Biochemist: What surface of the target does this nanobody cover?

Structural biologist: A mostly helical patch, with adjoining loops, on a DUF3558 domain-containing protein from Antrihabitans stalagmiti. Every structure and binding outcome here comes from computation, not experiment.

Biochemist: The target sequence is MGGASVQESAAAATQFGAFYGECGSIDTAAVVQITGYSGLELVANNGIKCRWETPTGSPYVMFTWFRGSPFEREREVAIRSGKIVEDIEIDGHRAFTSAADGICQVGIADGADFIHWLVRTDTTGVAAASCDTAIGLGERTIGA

The starting nanobody is EVQLVESGGGLVQAGGSLRLSCVASGITISNRAMAWYRQPPGNERDWVATIVRGTTNYADSVKGRFTVSRDNAKNTLYLQMNSLEPEDTATYYCWDVYKQIWGQGTLVTVSS

Predicted starting complex, target first:
């Protein structure tokens, strides 16, 4: 996950993406329902970056809305960091998952913007759960 | 147009079992985020279960008794309800998390 220049975003699209509202219009109840992580509390929210975590700090979930960040740049950053990246599609939007070390990230293209969800699992010593719940959060955001 | 049609509700005695179905059209439900909700008489709609691709999650009140699953060949979402209790009496709704679309509901009545 990294930033991209505004000039690249403007060149890649004639307009920015849709308005998603605070935290992608997803409240704590929806995060719990989709992830199954009870006890999550919203601990940081500036509207475009939101973090939910349990009192012990794990598991946790993060939403980030990157205005003007080209999808291809963000995807390349994930690949170059050595993460396992898989291309997917969410409601006609190009997207990818990026998984490593008990964390799954989903990046979604929307015009010149990049929507990002991160889910940190609490599964000790077991291969991370699939990216299912992070994908579900992305589906809820885009489908809203 | 996405449409969701629930069926399988009815009258069942406490301790009994029932399987609800939700047939989808206008979408293919494989790997799609789907949910079940219920509305007890005179109350608000409560979340019951969600299936997100292959991962399932349940409300505490139904964990261990209810199982959500799907049959991709029939484009159908299921809710298997075991060990039913009178508090499970409600109209059950299928919900498409992606399109945020409700079905019409199917009534389940659990008698003692």
């Amino acid at each position: 996950m990294g930033g991209a220049s505004v000039q690249e975003s403007a060149a890649a699209a004639t307009q920015f993406g849709a308005f998603y509202g605070e935290c992608g219009s997803i409240d704590t109840a929806a995060v719990v329902q989709i992830t199954g992580y009870s006890g999550l509390e919203l601990v940081a929210n500036n509207g475009i970056k939101c973090r939910w975590e349990t009192p012990t700090g794990s598991p946790y979930v993060m939403f980030t809305w990157f205005r003007g960040s080209p999808f291809e740049r963000e995807r390349e950053v994930a690949i170059r960091s050595g993460k396992i990246v898989e291309d997917i599609e969410i409601d006609g939007h190009r997207a990818f998952t990026s998984a490593a070390d008990g964390i799954c990230q989903v990046g979604i293209a929307d015009g010149a913007d990049f929507i990002h969800w991160l889910v940190r699992t609490d599964t000790t010593g077991v291969a991370a759960a699939s990216c299912d719940t992070a994908i579900g959060l992305g589906e809820r955001t885009i489908g809203a | 147009e996405v449409q969701l049609v629930e069926s399988g509700g009815g009258l069942v005695q406490a301790g009994g079992s029932l399987r609800l179905s939700c047939v989808a059209s206008g979408i293919t439900i494989s790997n799609r985020a789907m949910a079940w909700y219920r509305q007890p008489p005179g109350n608000e709609r409560d979340w019951v279960a969600t299936i997100v691709r292959g991962t399932t999650n349940y409300a505490d009140s139904v964990k261990g008794r209810f199982t959500v699953s799907r049959d991709n060949a029939k484009n159908t979402l299921y809710l298997q309800m075991n060990s039913l209790e009178p508090e499970d009496t409600a109209t059950y709704y299928c919900w498409d998390v992606y399109k945020q679309i409700w079905g019409q509901g199917t009534l389940v009545t659990v008698s003692s």

Numbering runs sequentially along each chain, without an antibody scheme. Is this binder improved by V52L?

Structural biologist: It appears not; predicted binding worsens. Val52, in the binder's CDR2, rests against the target's Asp132. With leucine, the model finds no reliable placement for the nanobody, so contacts cannot explain the loss. The starting design remains the baseline.

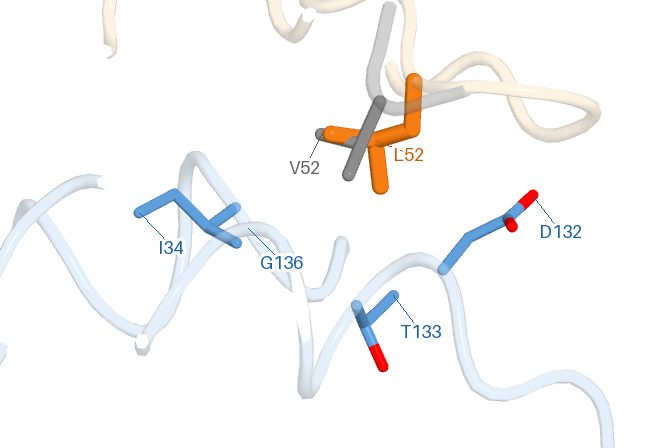
V52L, with the old side chain gray, the new one orange, and target residues Ile34, Asp132, Thr133 and Gly136 blue. Here and below, any dashes link polar atoms that lie close in one sampled model; the discussion ignores those that don't recur across predictions.

Biochemist: What's the binding verdict on G54T, Y98I and Q100R together?

Structural biologist: Favorable: much stronger predicted binding. In CDR2, Thr54 keeps glycine's backbone hydrogen bond to the target's Asp132 and adds one through its hydroxyl. In CDR3, tyrosine lay against the target's Asp91 and Glu139, whereas Ile98 meets Glu139, Arg140 and Gly143. Arg100 leans on the target's Arg140 as glutamine did, despite their like charges, and the binder's Val97 gains a backbone hydrogen bond there. The credit cannot be divided, and all three enter the baseline.

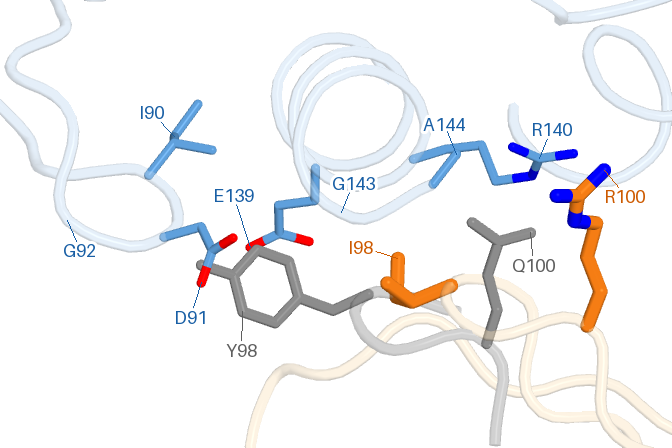
Y98I and Q100R near target residues Asp91, Glu139, Arg140 and Gly143.

Biochemist: Is the N57Y mutant predicted to bind less well than that baseline?

Structural biologist: Yes, much weaker binding is predicted. Asn57, in CDR2, hydrogen-bonds to the backbone of the target's Thr35 and touches Gly36. Tyrosine preserves both contacts, but the binder's Tyr37, Trp47 and Thr50 lose contacts with the target's Gln33, although Trp95 gains one. The ring may displace this side of the interface.

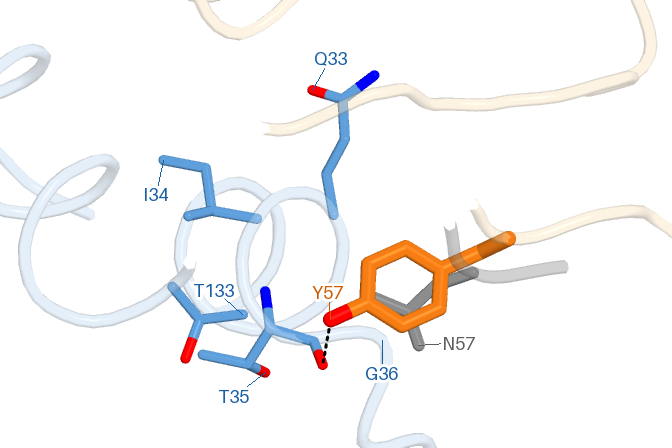
N57Y beside target residues Gln33, Thr35 and Gly36.

Biochemist: Is V97I with I98R tolerated without loss of predicted affinity?

Structural biologist: No, predicted affinity falls sharply. Ile97 touches the target's Arg140 but loses valine's backbone hydrogen bond to it and the contact with Ile34. Arg98 gives up the target's Glu139, Arg140 and Gly143 for Asp91, without forming a salt bridge. CDR3 seems less well seated, though either substitution could be responsible.

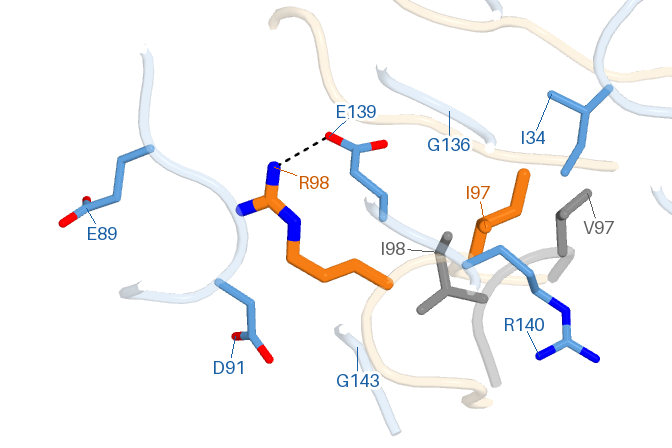
V97I and I98R near target residues Ile34, Asp91, Glu139 and Arg140.

Biochemist: Does T50P improve the binder?

Structural biologist: It appears not; modelled binding is far worse. Thr50, in CDR2, lies against the target's Gln33 and hydrogen-bonds to its backbone. Proline still touches Gln33 but cannot donate that bond, and the binder's Trp47 loses contact too. Its rigid ring might also distort the nanobody's backbone.

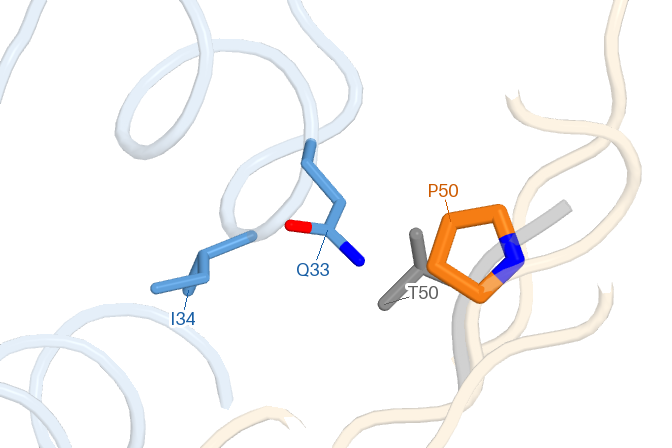
T50P beside target residues Gln33 and Ile34.

Biochemist: What's the verdict on V52L in the present baseline?

Structural biologist: Indifferent: no real change is predicted. Valine only grazes the target here, while leucine settles against its Ile34, Asp132 and Thr133. Meanwhile the binder's Arg53 swaps its salt bridge from the target's Asp132 to Glu139. Gains and losses may cancel, and valine stays.

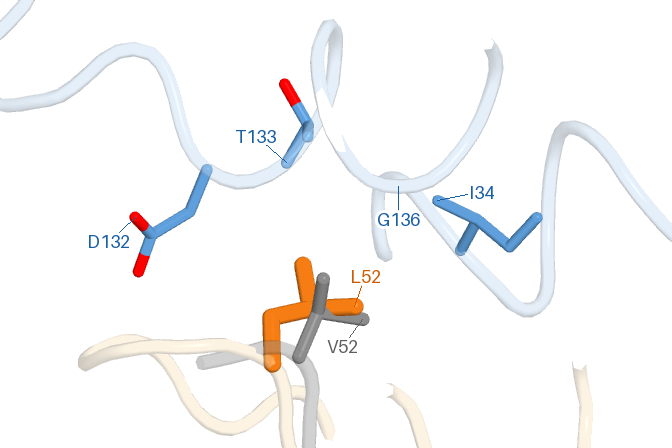
V52L among target residues Ile34, Asp132, Thr133 and Gly136.

Biochemist: Is T50N expected to weaken binding?

Structural biologist: Yes, a large loss is expected. Asparagine retains the hydrogen bond to the backbone of the target's Gln33 but lacks threonine's close packing against that residue. The bond alone is evidently insufficient; a branched, partly nonpolar side chain may fit better.

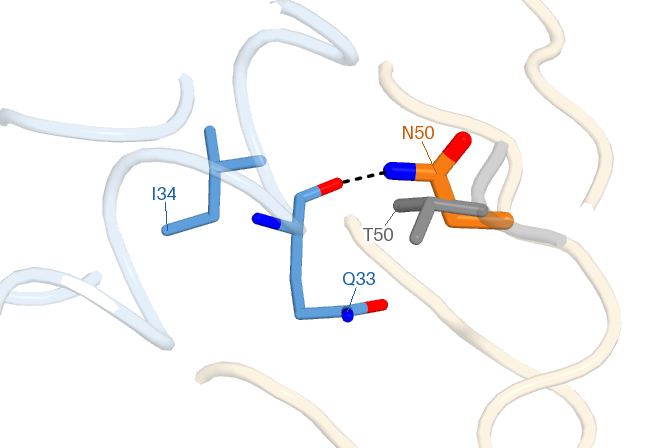
T50N next to target residues Gln33 and Ile34.

Biochemist: Are R53N, T55H and V97D tolerated together?

Structural biologist: No, computed affinity drops steeply, and no dependable complex emerges. In the baseline, the binder's Arg53 forms a salt bridge with the target's Asp132 and touches Ile135, Thr55 hydrogen-bonds to Asp132, and Val97 contacts Ile34 and Arg140. Both loops are altered at once, so the cause is unresolved.

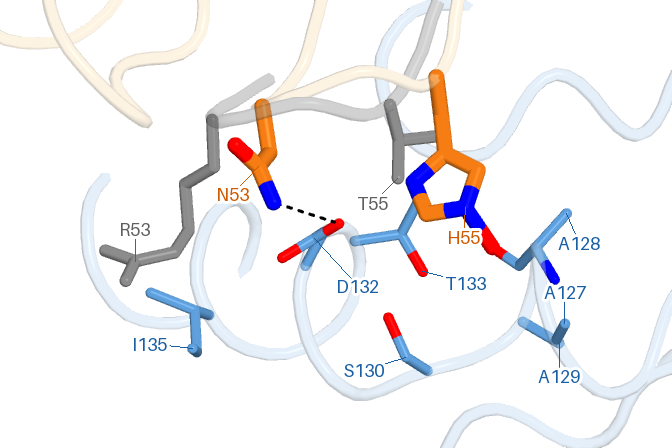
R53N and T55H near target residues Asp132, Thr133 and Ile135.

Biochemist: Is the binder improved by T55E alone?

Structural biologist: It appears not; predicted binding worsens greatly. Thr55 holds the target's Asp132 through backbone and side-chain hydrogen bonds as well as packing. Glutamate loses all of that and touches Thr133 instead. Replacing a hydroxyl donor with a carboxylate probably makes this loop repel the aspartate.

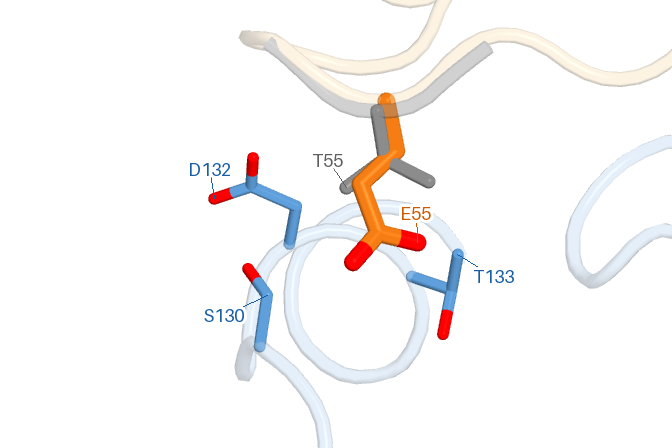
T55E near target residues Ser130, Asp132 and Thr133.

Biochemist: What's the verdict on R53Y plus I98R?

Structural biologist: Unfavorable: far weaker predicted binding, with no trustworthy docking arrangement. Tyrosine cannot reproduce Arg53's salt bridge to the target's Asp132, and arginine puts a long, charged chain where Ile98 met the target's Glu139, Arg140 and Gly143. Arg98 has now featured in two mutants predicted to be weaker, but never alone.

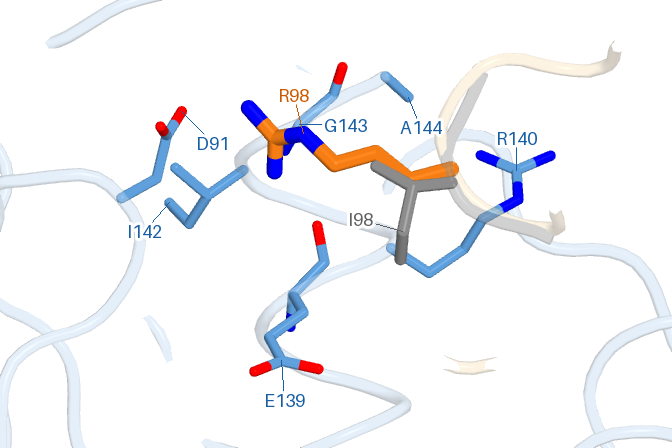
I98R, laid onto the earlier design's pose, near target residues Asp91, Glu139 and Arg140.

Biochemist: Is weaker binding expected from N31T with T50I?

Structural biologist: No; better binding is predicted, and both join the baseline. Position 31, in CDR1, only brushes the target's Glu139 before and after. Ile50 exchanges threonine's contacts with the target's Gln33 for nonpolar packing on Ile34, so that hydrogen bond is dispensable. The binder's Ala33 gains a backbone hydrogen bond to the target's Glu139, and Val52 closes onto Asp132 and Gly136, although the binder's Tyr37 lets go of Gln33. Ile50 looks the likelier contributor, but no mutant isolates it.

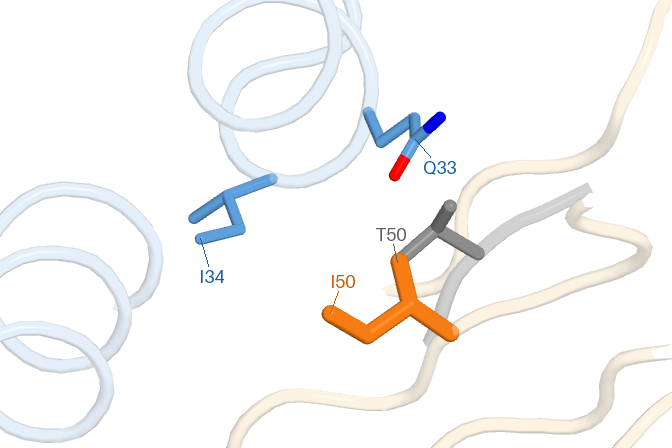
T50I beside target residues Gln33 and Ile34.

Biochemist: Does predicted affinity survive W95Y, K99Y and R100L?

Structural biologist: No, much is predicted to be lost. The binder's Trp95 lies against the target's Arg140, Lys99 forms a salt bridge with Asp91, and Arg100 hydrogen-bonds to Arg140's backbone. Their replacements make fleeting contact at most. Removing the like-charge pairing evidently fails to compensate for loosening CDR3.

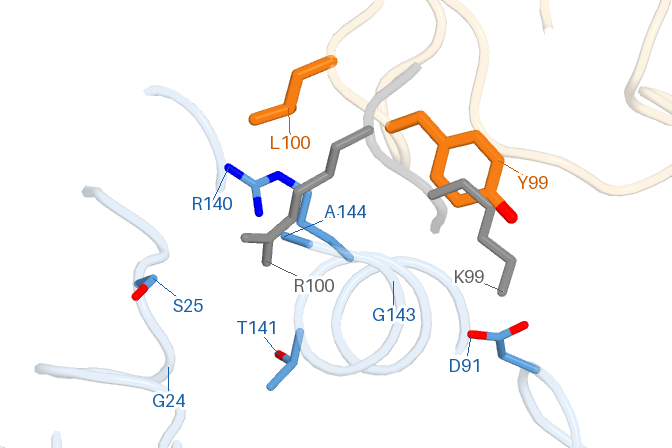
K99Y and R100L near target residues Asp91, Arg140 and Gly143.

Biochemist: Do R32K, R53I and R100E together improve the binder?

Structural biologist: It appears not; modelled binding is much worse. Lys32, like arginine, hardly reaches the target's Glu139, and Ile53 keeps the packing on Asp132 and Ile135. Glu100 even makes a salt bridge with the target's Arg140. However, the bond to Arg140's backbone disappears, as does the one from the binder's Ala33 to Glu139. Those losses may matter, but the contacts don't clearly explain so large a drop.

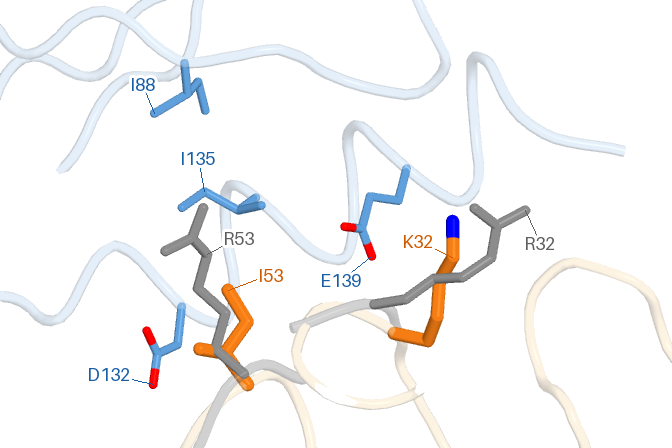
R32K and R53I near target residues Asp132, Ile135 and Glu139.

Biochemist: What's the binding verdict on V52S, R53S and K99L?

Structural biologist: Unfavorable: far weaker predicted binding, and the model cannot place the nanobody with confidence. The small serines offer less surface where Val52 and Arg53 covered the target's Asp132, Ile135 and Gly136, and leucine cannot replace Lys99's salt bridge to Asp91. Any of these could contribute.

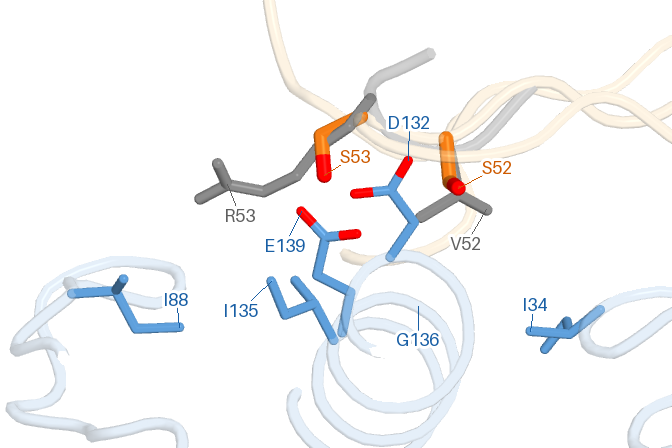
V52S and R53S, laid onto the earlier design's pose, near target residues Asp132, Ile135 and Gly136.

Biochemist: Would one expect V52L to weaken the baseline as it now stands?

Structural biologist: No; better binding is expected, and Leu52 is carried forward. Valine touches the target's Asp132 and Gly136, while leucine spans Ile34, Asp132 and Thr133, and the binder's Arg53 eases off Asp132. The baseline has acquired only Thr31 and Ile50 since this substitution came out neutral. Perhaps Ile50 seats the loop so that the extra bulk helps.

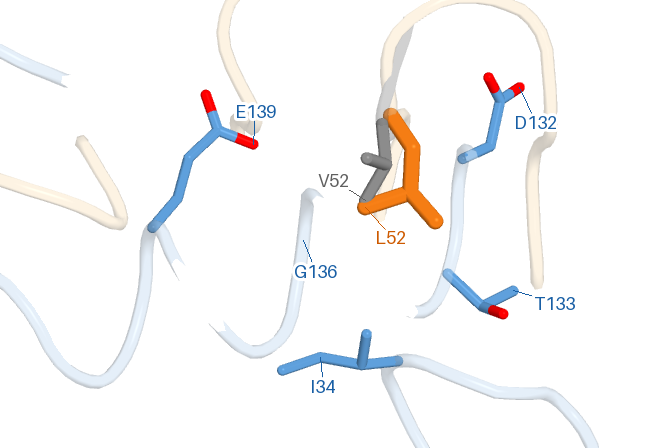
V52L amid target residues Ile34, Asp132, Thr133 and Gly136.

Biochemist: Are L52Y, T54V and I98G tolerated?

Structural biologist: No, predicted affinity falls heavily, with no credible bound arrangement. Tyrosine may be too large for leucine's place by the target's Ile34. Valine lacks the hydroxyl that Thr54 offers the target's Asp132, and glycine removes the side chain lying against Asp91 and Glu139. Their effects cannot be separated.

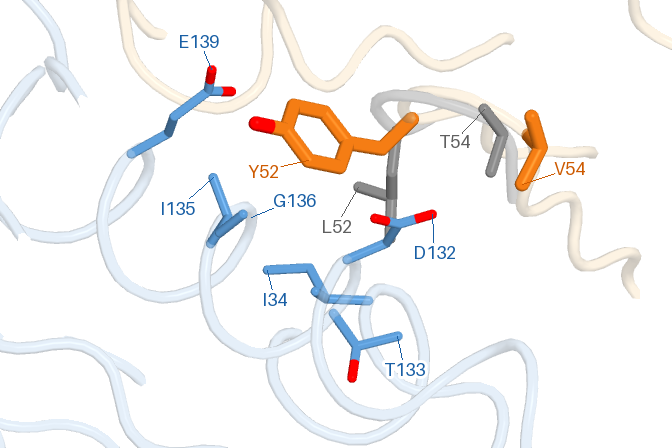
L52Y and T54V near target residues Ile34, Asp132 and Thr133.

Biochemist: Is the binder improved by N57G?

Structural biologist: It appears not; predicted binding is far worse, and the complex is left uncertain. Asn57 now hydrogen-bonds to the backbone of the target's Gln33 and Ile34 and touches Gly36. Glycine has no side chain to do this. Since tyrosine also fared badly, the site seems to favor a compact polar group.

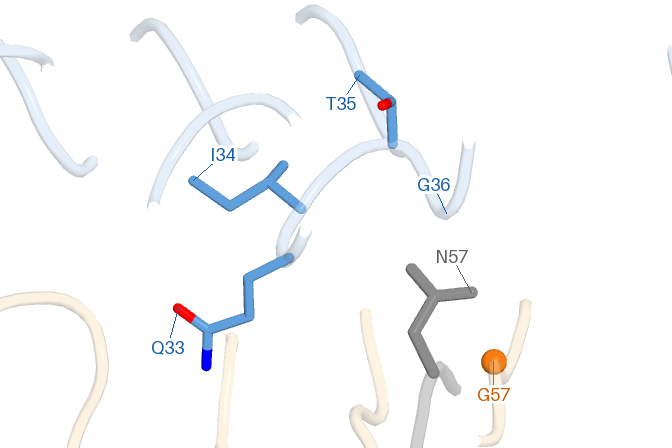
N57G beside target residues Gln33, Ile34, Thr35 and Gly36.

Biochemist: Which design is best overall?

Structural biologist: The one carrying N31T, T50I, V52L, G54T, Y98I and Q100R. It is predicted to bind far better than the start, with a confidently modelled interface.

Its sequence is EVQLVESGGGLVQAGGSLRLSCVASGITISTRAMAWYRQPPGNERDWVAIILRTTTNYADSVKGRFTVSRDNAKNTLYLQMNSLEPEDTATYYCWDVIKRIWGQGTLVTVSS

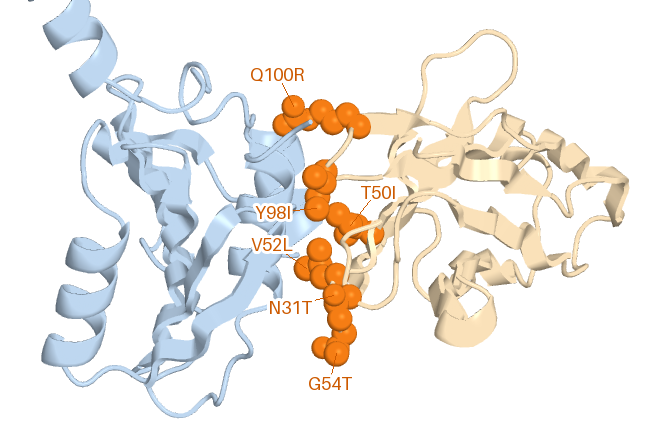
The whole final complex, with the target pale blue, the binder pale orange and the changed side chains as orange spheres.

Biochemist: So what does this target want from a binder?

Structural biologist: The predictions favor small hydroxyl donors at binder positions 54 and 55 around the target's Asp132, and asparagine at 57 against the backbone of Gln33 and Ile34. They favor aliphatic residues at 50 and 52, though leucine at 52 helps only once Thr31 and Ile50 are present. The binder's Trp47 rests on the target's Gln33, Arg53 on Ile135, and Ala33 bonds through its backbone to Glu139.

In CDR3, they favor Trp95, Val97 and Arg100 around the target's Arg140, Ile98 against Asp91 and Glu139, and a positive Lys99 opposite Asp91, although these positions were only changed in combinations.

The clearest things to avoid are glutamate at 55, proline or asparagine at 50, and tyrosine or glycine at 57. Arginine at 98 and replacements for Arg53 are also suspect. Here, close fit and backbone hydrogen bonds seem better guides to predicted binding than charge matching alone.